A nanobody against an AraC/XylS-type helix-turn-helix protein

The surface that this nanobody covers is built mostly from helices and a short connecting loop, with nonpolar and aromatic side chains lying among charged ones. It belongs to an HTH araC/xylS-type domain-containing protein from an Acidobacteriota bacterium.

Target sequence: MDHRVEITIRSMTERMAEPLRMPGLADDVRLSPSRLSHLFIRETGVSPVRYLRMVRLGRAARLLDETVLSVKEVMAVVGCTDPSHFSRDFRRLHGAGPRAYRRRCRGPGRQTASAA

Starting nanobody: QVQLVESGGGSAQPGGSLRLSCAVSGSYSSLMMAGWFRQAPGKQRELVARIIGGDGETNYADSVKGRFTISRDNGWNTVYLQSNSLKPEDSAVYYCNVLVYDYYSYILRFYWGQGTQVTVSS

Co-folded model of the target and the binder:
Amino acid sequence: MDHRVEITIRSMTERMAEPLRMPGLADDVRLSPSRLSHLFIRETGVSPVRYLRMVRLGRAARLLDETVLSVKEVMAVVGCTDPSHFSRDFRRLHGAGPRAYRRRCRGPGRQTASAA
Amino acid sequence: QVQLVESGGGSAQPGGSLRLSCAVSGSYSSLMMAGWFRQAPGKQRELVARIIGGDGETNYADSVKGRFTISRDNGWNTVYLQSNSLKPEDSAVYYCNVLVYDYYSYILRFYWGQGTQVTVSS
């Protein structure tokens, strides 16, 4: 895998909560946004934006399972901003929407707050 | 761990067809996407086809559009590449690739097969 793609993947994983933007990610590896996107798709078969979303959805599932954060709070912690896209993509990945996912893991009405 | 086993490679005549299969086994919570890459001697490995979970969105290299079709079974136990109208320039080692999500480790990981040779007579 191209070293610049590996750096970009590491940045997404380590900094997923930040408002990561293509110009910033591309500057870190000395590429234009368009060139990074094409290189990333060539090496991985998926756009950087879609990859970042997958990283965030994984962390979100952990937070729903291990904390009492609301869906909105979980979204904020992992850097997701669009509730409808988040819920759809979460359901596709984890088999249930975020609220239903949490209910399967925990009983209703008895939860203690925990930070990720 | 995830294991990938490719099959269906071999020799073909120009204009012929081969169906490549990738058997996916091991421990993972979900398979986020799968793909086929190829590498000819002295060339960089290139993406041939990609299929993404959920909506089943596909992407193809320009050199194979209209000739190759990526698909999968409902359980993601097998990923296929139907390779039609084969040309000598399609000769390469073909690698299956998956991106899996391990729920317990919360890590996205790429896994690769060992490769299967496709040879199209000139």
């Amino acid at each position: 895998m191209d070293h610049r793609v590996e750096i970009t993947i590491r940045s997404m994983t380590e900094r997923m909560a930040e408002p990561l933007r293509m110009p910033g990610l591309a500057d870190d590896v000395r590429l234009s946004p368009s060139r990074l996107s094409h290189l990333f798709i060539r090496e991985t078969g998926v756009s950087p934006v879609r990859y970042l979303r997958m990283v965030r959805l994984g962390r979100a599932a952990r937070l729903l399972d291990e904390t009492v954060l609301s869906v909105k709070e979980v979204m904020a912690v992992v850097g997701c901003t669009d509730p409808s896209h988040f819920s759809r993509d979460f359901r596709r990945l984890h088999g249930a929407g975020p609220r239903a996912y949490r209910r399967r893991c925990r009983g209703p009405g008895r939860q203690t707050a925990s930070a990720a | 761990q995830v294991q990938l086993v490719e099959s269906g490679g071999g020799s073909a005549q120009p204009g012929g067809s081969l169906r490549l299969s990738c058997a996916v086994s091991g421990s993972y919570s979900s398979l986020m996407m799968a793909g086929w890459f190829r590498q000819a001697p002295g060339k960089q490995r290139e993406l041939v086809a990609r299929i993404i979970g959920g909506d089943g969105e596909t992407n193809y290299a320009d050199s194979v559009k209209g000739r190759f079709t990526i698909s999968r079974d409902n359980g993601w136990n097998t990923v296929y590449l139907q390779s039609n109208s084969l040309k000598p320039e399609d000769s390469a080692v073909y690698y299956c690739n998956v991106l899996v999500y391990d729920y317990y480790s919360y890590i996205l990981r790429f896994y690769w097969g060992q490769g299967t040779q496709v040879t199209v007579s000139s």

Nothing here is measured in a laboratory: every structure and every outcome is a computed prediction. Residues are numbered sequentially along each chain, without an antibody numbering scheme. Each trial makes one or more replacements in the template, the best design so far, and is compared with it.

The first trial is G54R, in CDR2, where the binder's glycine only grazes target Arg92. The replacement is predicted to boost binding, and this design becomes the template. Arg54 forms backbone-to-backbone hydrogen bonds with target Arg92 and Leu93 and lies against Leu93, His94 and Gly95, while binder Leu99 gains contact with target Met54. No salt bridge appears, so the benefit probably comes from a better-seated loop and added contact surface.

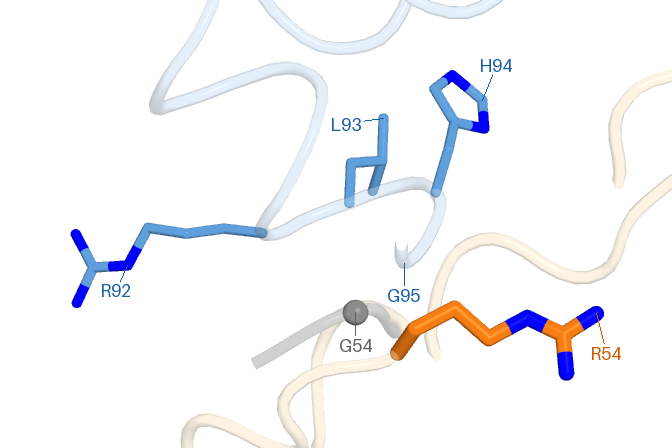
G54R beside target Arg92, Leu93, His94 and Gly95, with the old binder laid onto the new pose; in the close-ups the old side chain is gray, the new one orange and the target's residues blue. The close-ups each come from a single predicted structure, whose polar contacts are dashed; the description keeps to bonds found in a majority of the models.

The second trial combines M32G and L108K. Binder Met32, in CDR1, rests on target Met54, Leu93 and His94, and Leu108, in CDR3, on target Tyr51, Met54 and Val55. Together the replacements are predicted to diminish binding greatly, and no reliable pose emerges. One removes a nonpolar side chain and the other brings a charge to a nonpolar patch, but this trial cannot separate their effects.

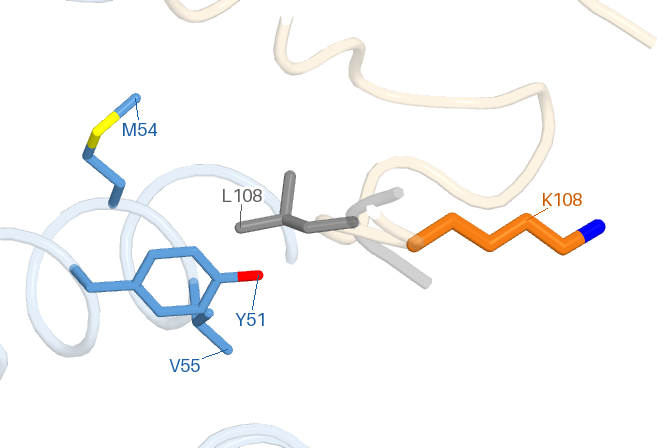
L108K with target Tyr51, Met54 and Val55.

The third trial makes L108K alone, at the same contact with target Tyr51, Met54 and Val55. Predicted binding is again sharply diminished, and the nanobody cannot be placed with confidence. Lysine is therefore enough to do the damage, probably because its charged tip must shed water in a patch that offers no opposite charge.

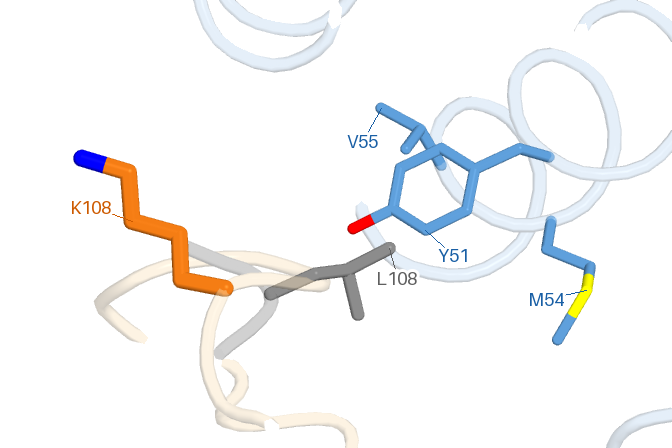
The single replacement L108K with target Tyr51, Met54 and Val55.

The fourth trial, M32H, replaces the methionine lying on target Met54, Leu93 and His94. It is predicted to diminish binding severely. His32 touches Leu93 and hydrogen-bonds to its backbone but gives up Met54 and His94. That bond, and a new one from the backbone of binder Tyr104 to target Arg62, apparently cannot repay the lost packing.

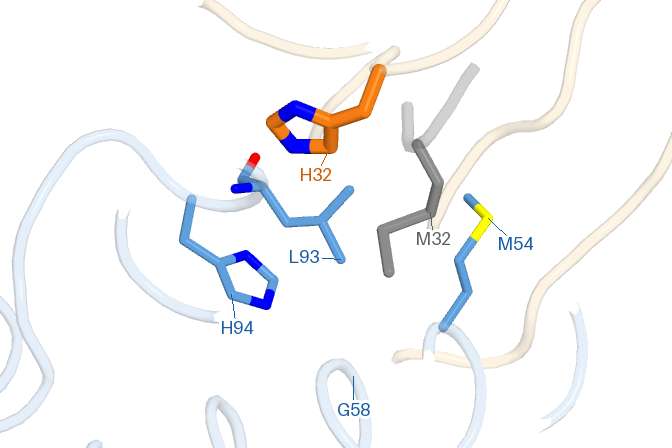
M32H with target Met54, Gly58, Leu93 and His94.

In the fifth trial, Y106W changes a CDR3 tyrosine that leans on target Arg62 and hydrogen-bonds to Arg62 and Glu66. Predicted binding is essentially unchanged, and the template stays. Trp106 keeps the packing on Arg62 without the hydrogen bonds, suggesting that these are worth little more than bonds to water.

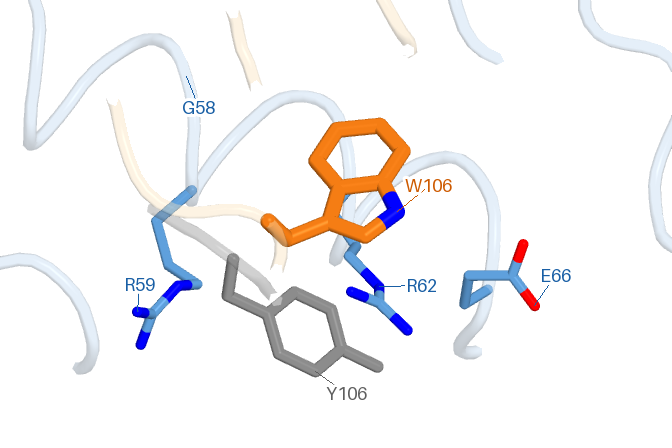
Y106W with target Gly58, Arg59, Arg62 and Glu66.

The sixth trial pairs R54P with F110H. Binder Arg54 holds the target's Arg92 to Gly95 stretch, and Phe110, in CDR3, sits against target Met1, Thr44 and Tyr51. The pair is predicted to diminish binding substantially. In a shifted pose, Pro54 touches Arg92 and Leu93 without the backbone hydrogen bonds, and His110 loses Tyr51. Proline has no backbone NH to donate, and histidine is smaller and more polar than phenylalanine, so either could be responsible.

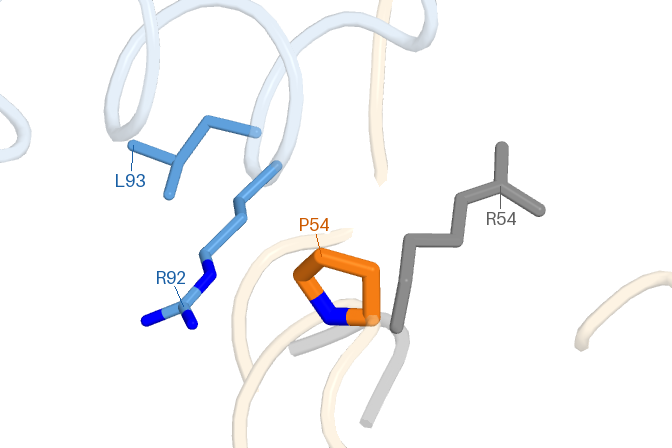
R54P with target Arg92 and Leu93, the old binder laid onto the new pose.

The seventh trial makes M32Y and I52N, changing the methionine on target Met54, Leu93 and His94 and a CDR2 isoleucine that rests against target Arg50. The predicted result is greatly diminished binding. Tyr32 keeps the methionine's partners and Asn52 hydrogen-bonds to Arg50, but the pose moves, and binder Arg54 and Asp55 lose their backbone bonds to the target. That movement may explain the loss, though it cannot be assigned to either replacement.

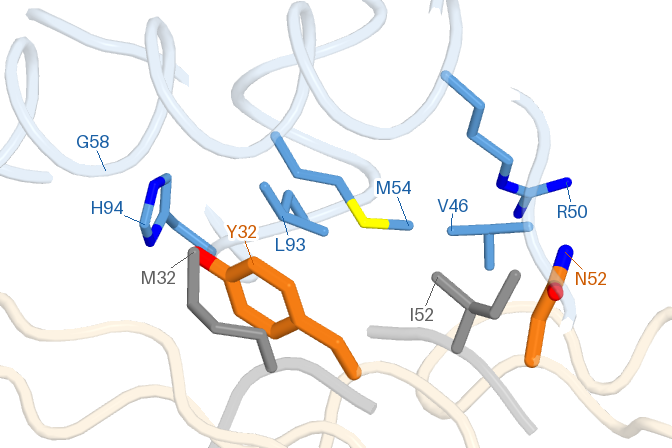
M32Y and I52N with target Val46, Arg50, Met54, Gly58, Leu93 and His94.

The eighth trial, M32N, again alters the side chain resting on target Met54, Leu93 and His94. This is predicted to diminish binding by a wide margin. Asn32 reaches only Leu93, and a new contact between binder Tyr103 and target Thr112 does not compensate. A short polar amide seems a poor cover for this largely nonpolar surface.

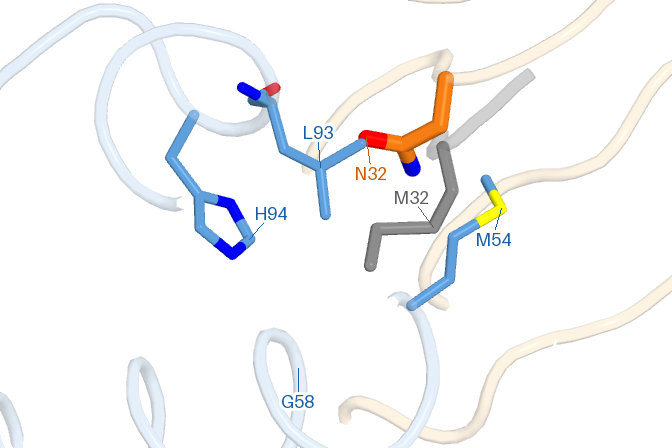
M32N with target Met54, Gly58, Leu93 and His94.

The ninth trial puts M32F at the same site, against target Met54, Leu93 and His94. The replacement is predicted to boost binding and joins Arg54 in the template. Phe32 lies on Leu93 and His94, binder Tyr103 now touches and hydrogen-bonds to His94, and binder Tyr101 bonds to the backbone of target Gly58. These gains appear to outweigh the loss of Arg54's hold on Leu93 and of Asp55's backbone bond to Arg92. Set against histidine and asparagine, the result suggests that position 32 needs nonpolar bulk.

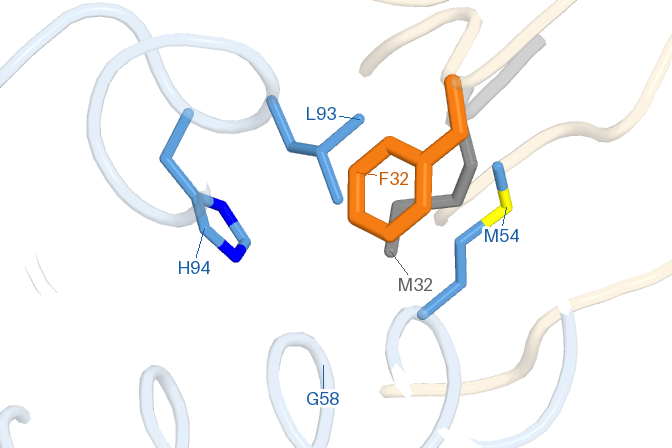
M32F with target Met54, Gly58, Leu93 and His94.

The tenth trial is Y106N. In the current template, this tyrosine lies along target Arg62 and hydrogen-bonds to Asp65. The replacement is predicted to leave binding about the same and is not kept. Asn106 still touches Arg62, and the pose adjusts so that binder Tyr103 gives up its hydrogen bond to His94 and meets Arg62 and Asp65. An aromatic ring seems dispensable at position 106, perhaps because a neighbor can fill in.

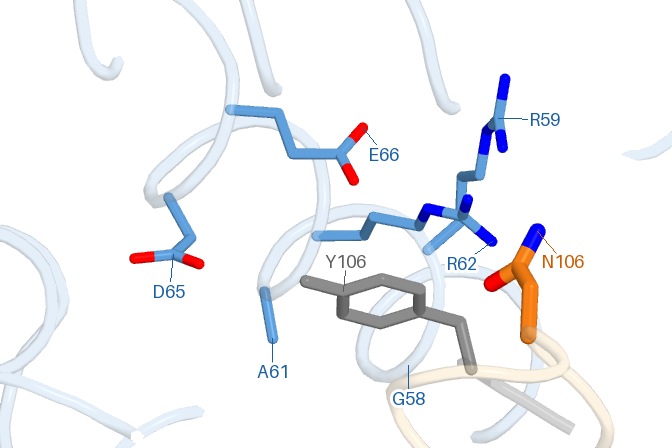
Y106N with target Gly58, Arg59, Ala61, Arg62, Asp65 and Glu66.

The eleventh trial, D55N, changes a CDR2 aspartate that forms a salt bridge with target Arg92. It is predicted to diminish binding. Asn55 still touches Arg92 and makes a backbone bond to it, but the salt bridge is gone, and in the shifted pose binder Tyr103 leaves His94. Since the two side chains are nearly the same shape, the negative charge is probably what matters.

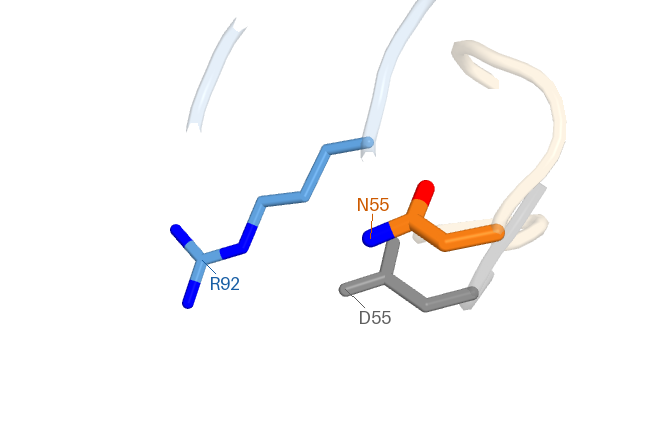
D55N with target Arg92.

The twelfth trial tests Y106W in the Phe32 template, where the tyrosine contacts target Arg62 and Asp65. Predicted binding holds about level, so the tyrosine stays. Trp106 spans target Arg59 and Arg62, while binder Tyr103 trades its hydrogen bond to His94 for one to target Arg110. This part of the interface appears to accept several arrangements of similar worth.

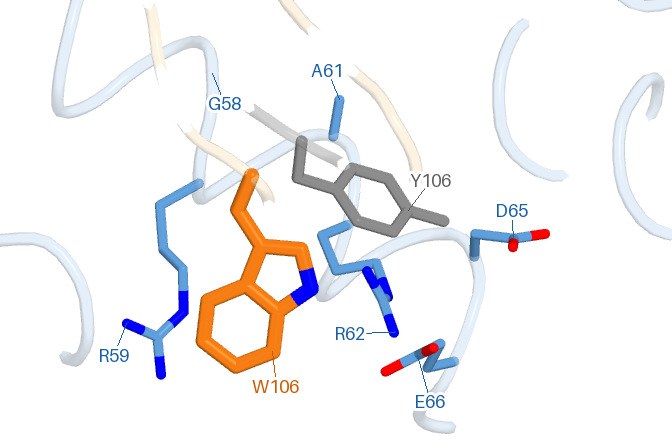
Y106W with target Gly58, Arg59, Ala61, Arg62, Asp65 and Glu66.

The thirteenth trial joins M33F and Y103L. Binder Met33, in CDR1, contacts target Val46 and Met54, while Tyr103, in CDR3, hydrogen-bonds to target His94 and rests on it and on the target's Tyr101. The combination is predicted to diminish binding drastically, leaving no dependable pose. A rigid ring may not fit where methionine bends, and leucine cannot supply tyrosine's hydrogen bond, but neither explanation is tested alone.

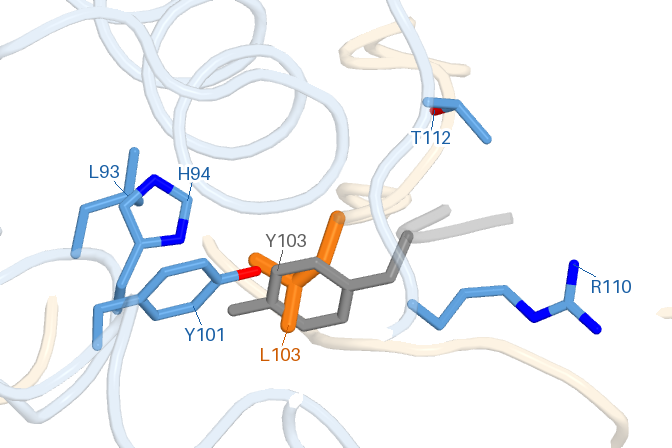
Y103L with target Leu93, His94, Tyr101, Arg110 and Thr112.

In the fourteenth trial, E57Y replaces the CDR2 glutamate that forms a salt bridge with target Arg50. Binding is predicted to diminish. Tyr57 finds no lasting contact with the target, and binder Arg54 slips off His94. The likely cost is a charge pair removed with nothing in its place.

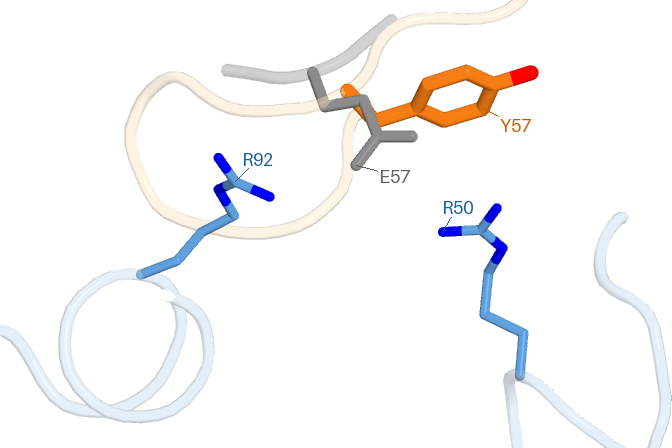
E57Y with target Arg50 and Arg92.

The fifteenth trial makes S30H and F110Y. Binder Ser30, in CDR1, just brushes target Leu93, whereas Phe110 is set against target Met1, Thr44 and Tyr51. The pair is predicted to diminish binding steeply, and the complex has no convincing pose. The added hydroxyl might be awkward in a mostly nonpolar site, or the histidine might crowd CDR1; without contacts to inspect, the cause remains open.

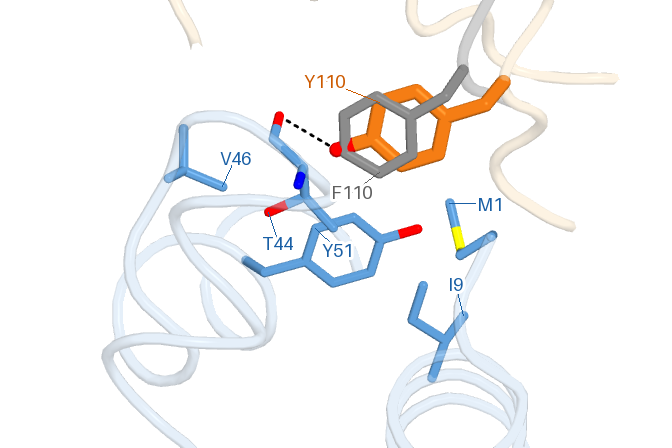
F110Y with target Met1, Ile9, Thr44, Val46 and Tyr51.

The sixteenth trial, E57W, returns to the glutamate paired with target Arg50. Here the prediction is for strongly diminished binding. Trp57 does lie against Arg50, but the salt bridge is lost, and binder Arg54 and Tyr103 both part from His94. Taken with the tyrosine result, this suggests that an aromatic ring cannot stand in for the acid.

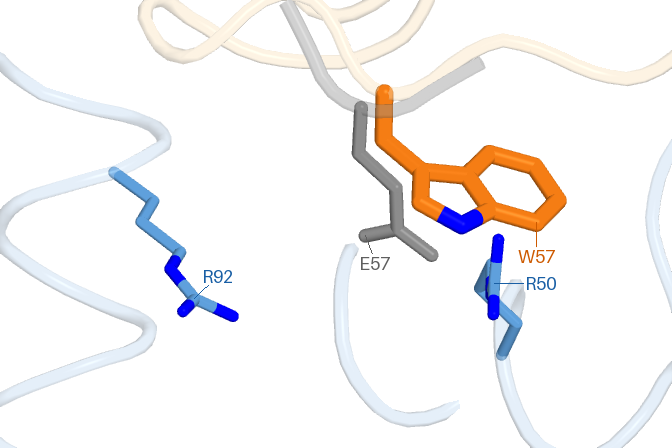
E57W with target Arg50 and Arg92.

The seventeenth trial combines Y28S and S29D, at CDR1 positions that make no sustained contact with the target. The pair is predicted to boost binding, and both replacements enter the template. Neither new residue settles on the target, and the only added contact is between binder Tyr101 and target Ala61. The contacts do not explain the gain. An effect on loop shape or overall charge is possible, and neither replacement can be credited alone.

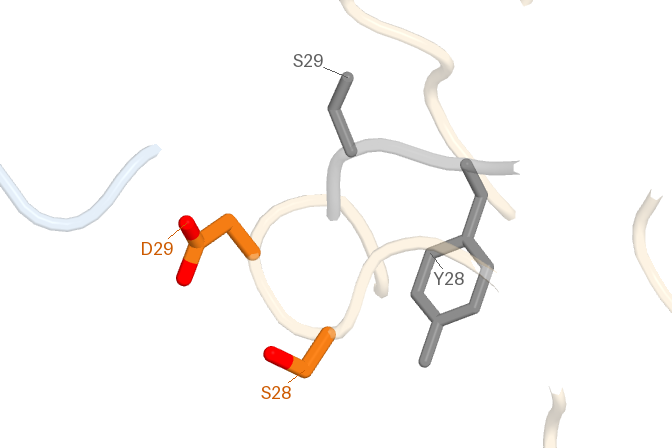
Y28S and S29D, with the old binder laid onto the new pose and no target residue close enough to be drawn.

This last template is the best design overall. It carries Y28S, S29D, M32F and G54R, has a confidently modelled interface, and is predicted to bind much better than the starting nanobody.

Final nanobody: QVQLVESGGGSAQPGGSLRLSCAVSGSSDSLFMAGWFRQAPGKQRELVARIIGRDGETNYADSVKGRFTISRDNGWNTVYLQSNSLKPEDSAVYYCNVLVYDYYSYILRFYWGQGTQVTVSS

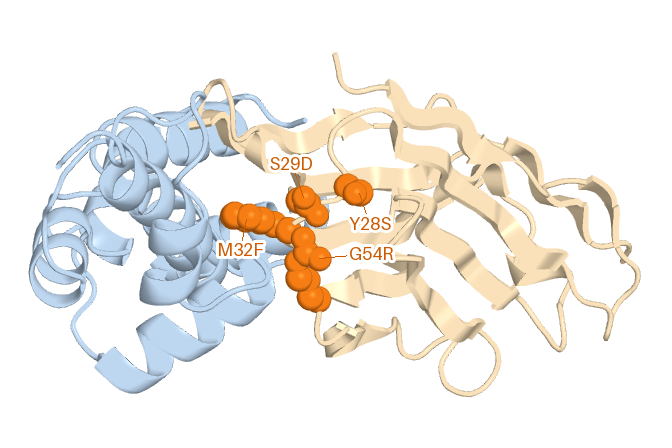
The whole final complex, with the target pale blue, the binder pale orange and the side chains that differ from the start as orange spheres.

Against this target, the predictions favor a nonpolar center with charge pairs beside it. Binder position 32 does best with phenylalanine, which in the final model covers target Met54, Gly58, Leu93 and His94, and position 108 suits leucine against Tyr51, Met54 and Val55. Acidic side chains are favored at 55 and 57, facing target Arg92 and Arg50, and arginine is preferred to glycine at 54, where the backbone bonds to Arg92. Met33, Ile52, Tyr103 and Phe110 are prudent to keep, although they are changed only in pairs. Ser28 and Asp29 are favored together for reasons that remain unclear, and position 106 accepts tyrosine, tryptophan or asparagine about equally.

The predictions argue against histidine or asparagine at 32, lysine at 108, and the loss of either acid at 55 or 57. A new hydrogen bond is a poor reason to give up nonpolar packing or a salt bridge on this surface.